The surface that the binder covers on the Tubby C-terminal domain-containing protein from Saprolegnia consists of an exposed strand, a short helical turn and neighbouring loops that mix nonpolar and charged side chains. The 67-residue minibinder pairs its third strand with that target strand, while its other strands face the loops and its second helix meets the turn. All structures and outcomes here are computed predictions, not laboratory measurements.

Target sequence: MPAPPMMRMTQCSVVHRGDGVFELLHNNGIVYRAALRRQSTRTAVVPICNADEKRAVEGQLLGSVDGASYCVVHEDTPMTIIYSATYGRTPRRMHVVLGNAELVNKPPRWVESLQAFGLNFDGRVRVASVKNFVLLSGGADAVMVFGRTPDRNIYVLDYAPPLTPLLAFAIALSSLDAKCAAVS

Starting binder sequence: MTISEDEGLIFFRAETDSGSVITVMMPAEALENLDEEILENIVDYFKENGADVTLEELKRLLKAFRQ

Predicted complex (target, then binder):
């Protein structure tokens, strides 16, 4: 099978400002802001706010106590995000449902001669992390890339339809909140 | 080429001339079982995917990482 084509993506950054505050930046402008300040024994309730002076809540990320499932409340179509438990050497899986769309992280490929997994990212993701992932639509088309940069406070976030900036940001926040994130 | 660790997983990474990043990932405990044949296979994997990596470089990086 040929490698999946990379769709033309909107390129953004997610920036950690301290104290669990994250911002989505596009064209050097802040679009959304959210704070991840969850205690491990509680469900997450994360308002996602517009960055203008009104700071209107545009959506909300809800996370289970165990950090394995999330729901995004935004407009009429909820989005769910499930992180599968890891058993043994199997990397975690990430499953996103948005209406009729199903997005799954690109699975790493076991390579028997290496006794290890092979992973390939484009050059925008430059630092290895269990938080890095690529989401595929229909098993083939990349619709989101999230990953670390050498600046520990800055992440790459690229997305394509059917994701919107708010939905992509919410998925990124869920990955940052999750105890054990998928690795693509 | 770099070697790093995150949450008990070891990442071997190298860039291709086109800017792609080739990665091999294994559990940290697997480092104790890397023999010459496996190291050669890792180098071949990187080369087959377009990253210019040598066995000598890999061995030097691995020695430094284990310290």
């Amino acid at each position: 099978m040929p490698a999946p084509p990379m769709m033309r993506m909107t390129q953004c950054s997610v920036v950690h400002r301290g104290d669990g505050v994250f911002e989505l930046l596009h064209n050097n402008g802040i679009v959304y802001r959210a704070a991840l300040r969850r205690q491990s024994t509680r469900t997450a309730v994360v308002p996602i706010c517009n960055a203008d002076e009104k700071r209107a809540v545009e959506g909300q990320l809800l996370g289970s106590v165990d950090g394995a499932s999330y729901c995004v409340v935004h407009e009429d179509t909820p989005m769910t995000i499930i992180y599968s438990a890891t058993y043994g050497r199997t990397p975690r899986r990430m499953h996103v449902v948005l209406g009729n769309a199903e997005l799954v992280n690109k699975p790493p490929r076991w390579v028997e001669s290496l006794q290890a997994f092979g992973l390939n990212f484009d050059g925008r993701v430059r630092v290895a992390s269990v938080k890095n992932f690529v989401l595929l639509s229909g098993g083939a088309d990349a619709v989101m890339v999230f990953g670390r940069t050498p600046d520990r406070n800055i992440y790459v976030l690229d997305y394509a339809p059917p994701l919107t900036p708010l939905l992509a940001f919410a998925i990124a926040l869920s990955s940052l909140d999750a105890k054990c994130a998928a690795v693509s | 080429m770099t070697i790093s660790e995150d949450e008990g997983l070891i990442f071997f990474r190298a860039e291709t001339d086109s800017g792609s990043v080739i990665t091999v990932m294994m559990p940290a405990e697997a480092l104790e079982n890397l023999d010459e044949e496996i190291l050669e296979n890792i180098v071949d994997y990187f080369k087959e995917n377009g990253a210019d990596v040598t066995l000598e470089e890999l061995k030097r990086l691995l020695k430094a990482f284990r310290q």

Each design makes substitutions in the template, the best binder so far, which is initially the starting sequence.

The first design changes phenylalanine 11 to isoleucine in the second strand, where the ring rests against target Ala128 and Ser129. The binder bearing this substitution is predicted to engage the target far less tightly than the template does. No reliable bound arrangement emerges, suggesting that a shorter, branched side chain cannot replace the ring's broad face.

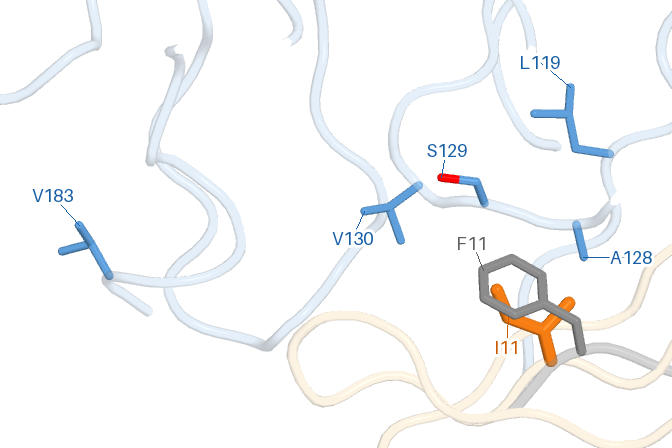
Phenylalanine 11 (gray) to isoleucine (orange), with target Ala128, Ser129 and Val130 in blue. The close-ups each come from a single predicted structure, whose polar contacts are dashed; the text follows the consensus of the predictions, so the two can differ.

Asparagine 49 to arginine alters a second-helix residue that only grazes target Asn120. With this modification, predicted affinity rises, and Arg49 joins the template. The arginine lies near target Arg109, a pairing of like charges that does not explain the gain.

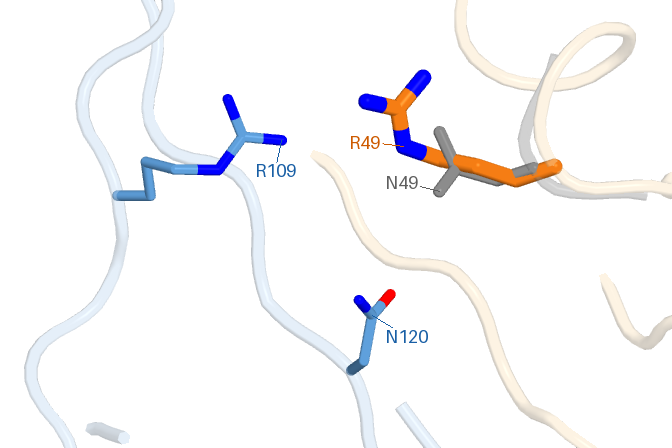
Asparagine 49 to arginine, beside target Arg109 and Asn120.

The next design combines arginine 13 to lysine with isoleucine 42 to asparagine. Second-strand Arg13 lies against target Arg126, despite their shared charge, and hydrogen bonds to its backbone; second-helix Ile42 touches target Leu114. Compared with the template, the pair produces looser predicted binding. Lys13 scarcely reaches target Arg126, while Asn42 still touches Leu114 and hydrogen bonds to its backbone. Binder Ile38 gains contact with target Gln115, but binder Val21 loses its backbone bond to target Phe121, and binder Val24 leaves Leu114. Disturbed strand pairing may be responsible, though neither substitution is isolated.

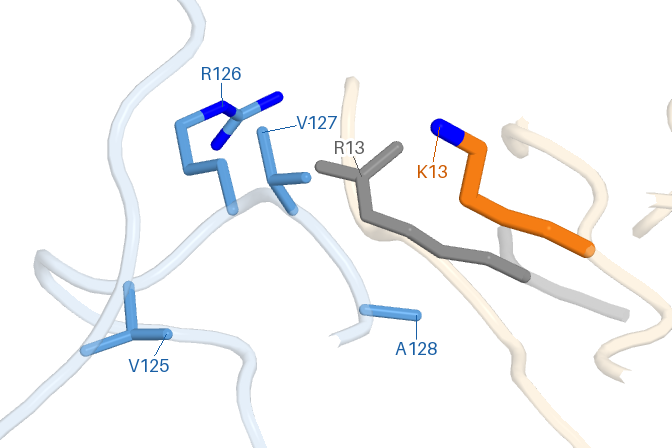
Arginine 13 to lysine, near target Arg126 and Ala128.

Phenylalanine 11 to tyrosine comes with isoleucine 38 to methionine. In the template, Phe11 touches target Ala128, and second-helix Ile38 touches target Leu114. Here the substitutions sharply lower predicted binding. The binder cannot be placed with confidence. The added hydroxyl may be poorly accommodated against the target loop, although the methionine could also contribute.

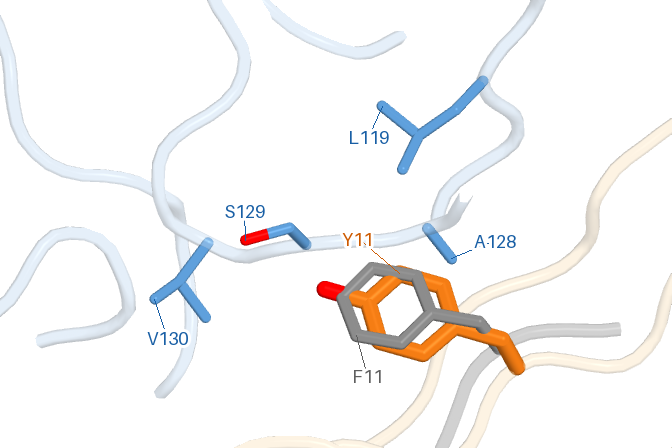
Phenylalanine 11 to tyrosine, with target Leu119, Ala128 and Ser129.

Phenylalanine 11 to leucine is paired with glutamate 29 to arginine, replacing the ring on target Ala128 and a first-helix residue salt-bridged to target Arg89. This binder is expected to engage the target much less tightly than the template does. Its placement is uncertain. Both the missing ring and the charge reversal near Arg89 are plausible costs.

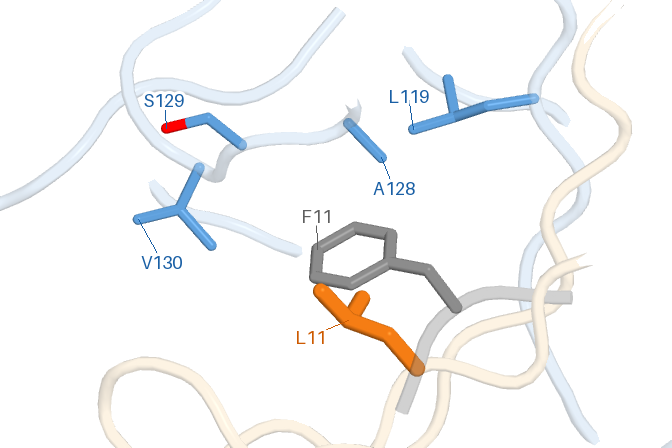
Phenylalanine 11 to leucine, with target Ala128, Ser129 and Val130.

Valine 21 to histidine and threonine 23 to tryptophan both alter the third strand. The original residues form backbone hydrogen bonds with target Phe121 and Leu119, respectively, and Thr23 also leans on Leu119. So modified, the binder's computed affinity holds about steady, and the template is retained. Both backbone bonds persist, His21 meets target Gly123, and Trp23 spreads over target Leu119, Asn120, Phe121, Val127 and Ala128. Binder Arg13 no longer rests against target Arg126, so the added contact may be offset nearby.

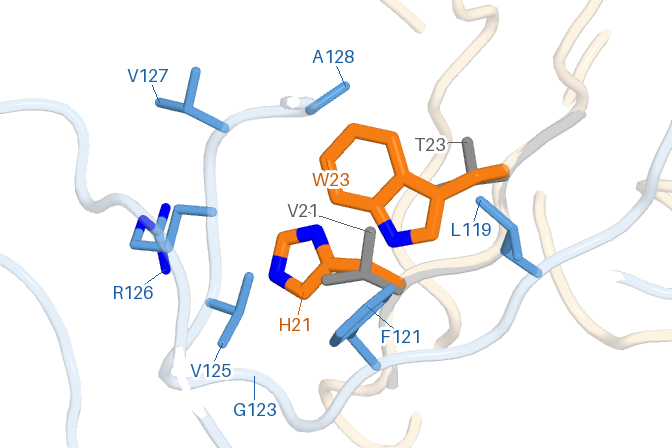
Valine 21 to histidine and threonine 23 to tryptophan, with target Leu119, Phe121, Gly123 and Ala128.

Glutamate 7 to tryptophan changes a loop residue lying against target Val130. Relative to the template, it produces far looser modelled binding. No dependable complex is predicted; the bulky indole may not fit this edge of the interface, and the negative charge may be missed.

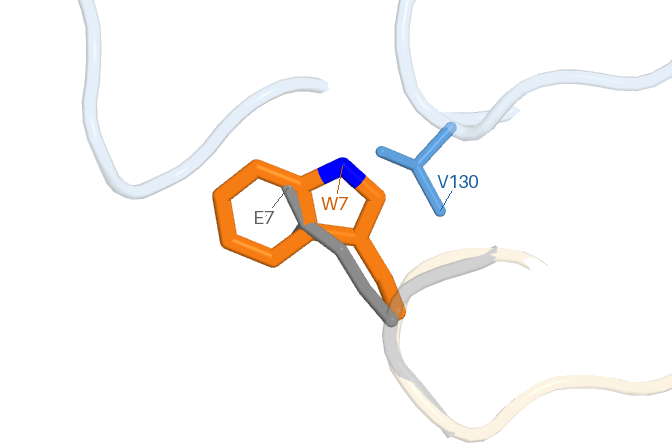
Glutamate 7 to tryptophan, overlaid on the template's pose beside target Val130.

Methionine 25 to tyrosine and proline 27 to asparagine lie toward the end of the third strand. Met25 nestles among target Pro91, Phe117, Leu119 and Val183, and Pro27 touches target Arg89. Here the pair lowers predicted binding. Tyr25 keeps the backbone bond to target Phe117 and reaches Pro108, but gives up Pro91 and Leu119, while Asn27 merely brushes target Gly88. Flexible methionine probably follows this nonpolar patch better than a rigid ring, though losing the proline may also matter.

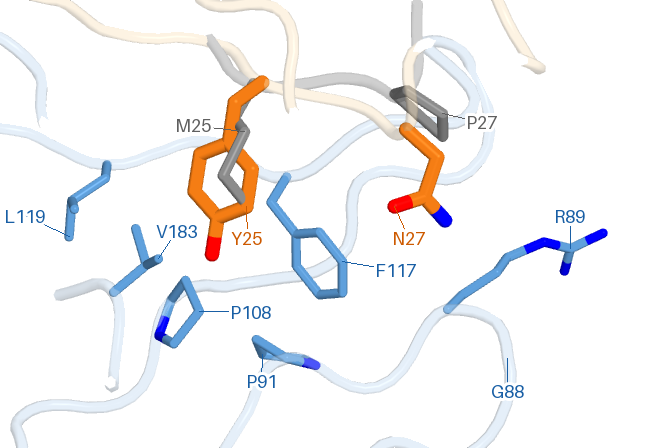
Methionine 25 to tyrosine and proline 27 to asparagine, with target Arg89, Pro91, Pro108 and Phe117.

Glutamate 7 to lysine reverses the charge of the loop residue touching target Val130. The resulting binder is predicted to engage the target less tightly than the template does. Lys7 keeps that contact but sits near target Lys131, making repulsion a likely cause. Binder Arg13 also loses its packing against target Arg126.

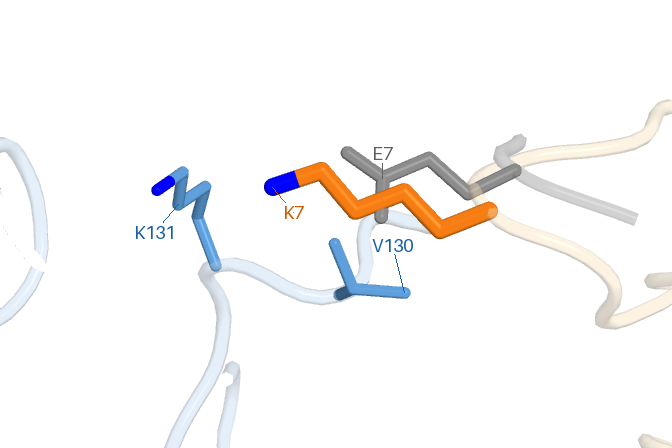
Glutamate 7 to lysine, beside target Val130 and Lys131.

Valine 24 to asparagine puts an amide where the third strand meets target Leu114. With this change, predicted affinity falls steeply. The binder finds no convincing position, plausibly because a polar group is costly to bury against leucine and asparagine favors strands less than valine does.

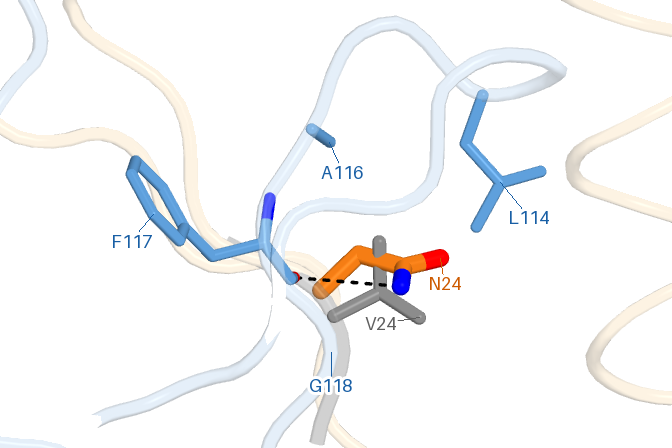
Valine 24 to asparagine, with target Leu114, Ala116 and Phe117.

Arginine 13 to asparagine shortens and neutralizes the residue that lies against target Arg126 and bonds to its backbone. Compared with the template, it produces much tighter predicted binding and is carried forward alongside Arg49. Asn13 itself only skims target Ala128, but binder Gly19 gains a backbone hydrogen bond to target Arg126, and binder Val21 settles against target Phe121. Removing a long, positive side chain probably lets the third strand seat more closely, a relief that lysine would not offer.

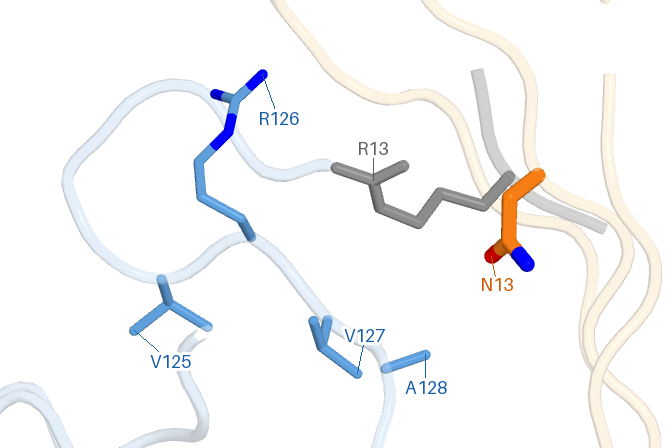
Arginine 13 to asparagine, near target Arg126, Val127 and Ala128.

Asparagine 13 to tyrosine and valine 24 to leucine enlarge residues that respectively skim target Ala128 and touch target Leu114. Here the substitutions lower computed binding. Tyr13 covers target Val127 and Ala128, and Leu24 stays on Leu114. Although contacts form elsewhere with target Val130 and Arg126, the third strand loses packing against target Phe121, Leu119 and Val183. Extra bulk at either position may shift that strand.

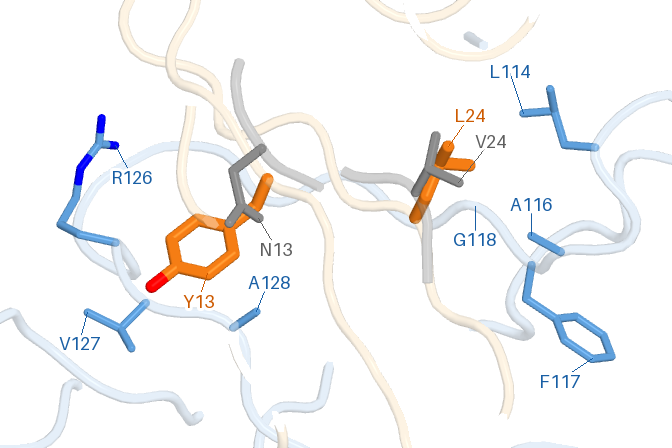
Asparagine 13 to tyrosine and valine 24 to leucine, with target Leu114, Val127 and Ala128.

Threonine 23 to tryptophan is now made alone, at the residue paired with target Leu119. The binder bearing it is predicted to engage the target far less tightly than the template does. Trp23 keeps its hold on Leu119 and adds target Phe121, Val125, Val127 and Ala128, but binder Val21 and Met25 lose packing against target Phe121 and Val183, respectively. The indole may crowd its neighbours. Its earlier tolerance alongside His21 and Arg13 suggests that the cost depends on the surroundings.

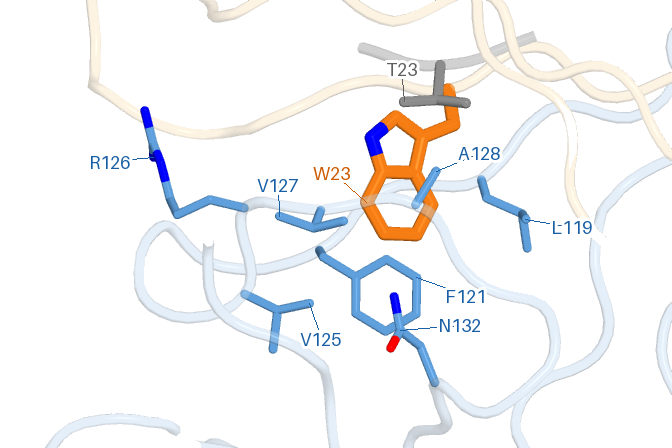
Threonine 23 to tryptophan, among target Leu119, Phe121, Val125 and Ala128.

Threonine 16 to serine accompanies threonine 23 to valine. Second-strand Thr16 has no consistent target contact, whereas Thr23 rests on target Leu119. Through this pair the binder's predicted affinity rises, and both enter the template. Ser16 likewise makes no lasting contact. Val23 keeps the backbone bond and touches target Leu119, Phe121 and Ala128, although binder Met25 leaves target Val183. Exchanging a hydroxyl for a methyl probably suits this nonpolar site with little added bulk, but a contribution from Ser16 cannot be excluded.

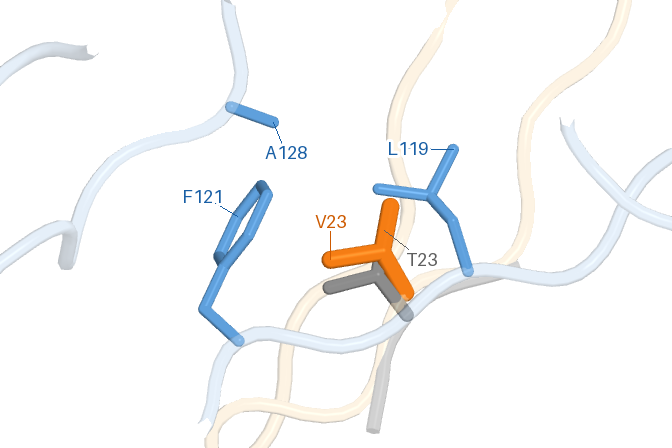
Threonine 23 to valine, with target Leu119, Phe121 and Ala128.

Glutamate 7 to aspartate is combined with valine 24 to threonine. In this template Glu7 touches target Val130 and forms a salt bridge with target Lys131, while Val24 meets target Leu114. Against the template, the pair produces far looser predicted binding. The Val130 and Leu114 contacts survive, but the salt bridge disappears and binder Val23 loses target Ala128. Aspartate may be too short to reach the lysine, and threonine too polar beside the leucine; their effects are not separated.

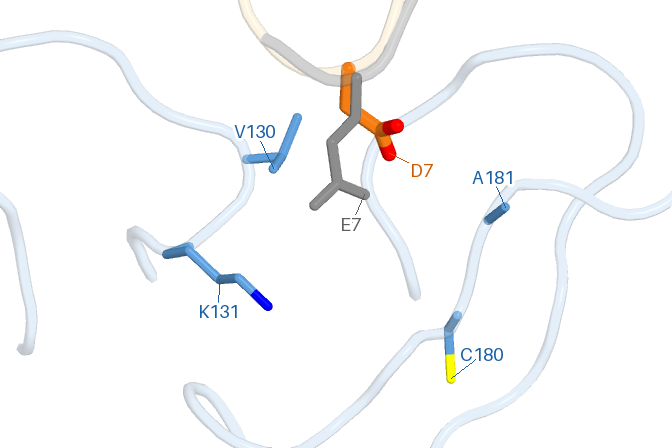
Glutamate 7 to aspartate, beside target Val130 and Lys131.

The best design overall carries Asn13, Ser16, Val23 and Arg49, and is predicted to bind far more tightly than the starting binder.

Final binder sequence: MTISEDEGLIFFNAESDSGSVIVVMMPAEALENLDEEILENIVDYFKERGADVTLEELKRLLKAFRQ

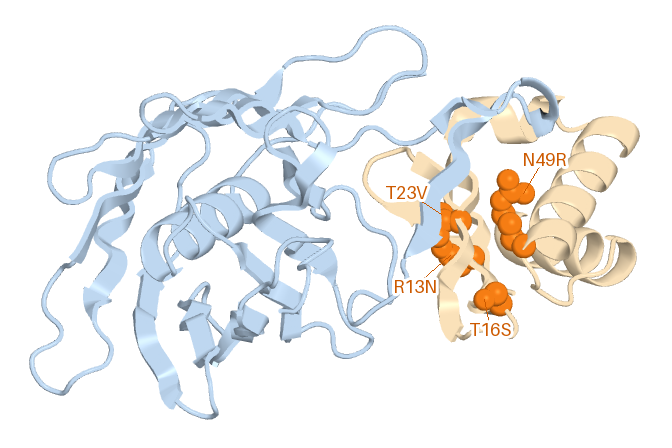
The final complex, with the target pale blue, the binder pale orange and side chains that differ from the start as orange spheres.

The predictions favor a binder whose positions 21, 23 and 25 pair through the backbone with target Phe121, Leu119 and Phe117, carrying compact nonpolar side chains at 21 and 23 and a flexible methionine at 25. They also favor nonpolar cover for target Leu114, supplied by binder Val24, Ile42 and Tyr45. Facing the target loop from Arg126 to Lys131, the preferred binder has phenylalanine at 11, a small neutral residue at 13, and glutamates at 7 and 15 that reach target Lys131 and Arg126. Binder Arg49 helps for reasons the contacts leave open. The changes to avoid are positive charge at 7 or 13, tryptophan at 7, loss of the ring at 11, polarity at 24, and bulk that gains local contact at the expense of packing along the paired strand.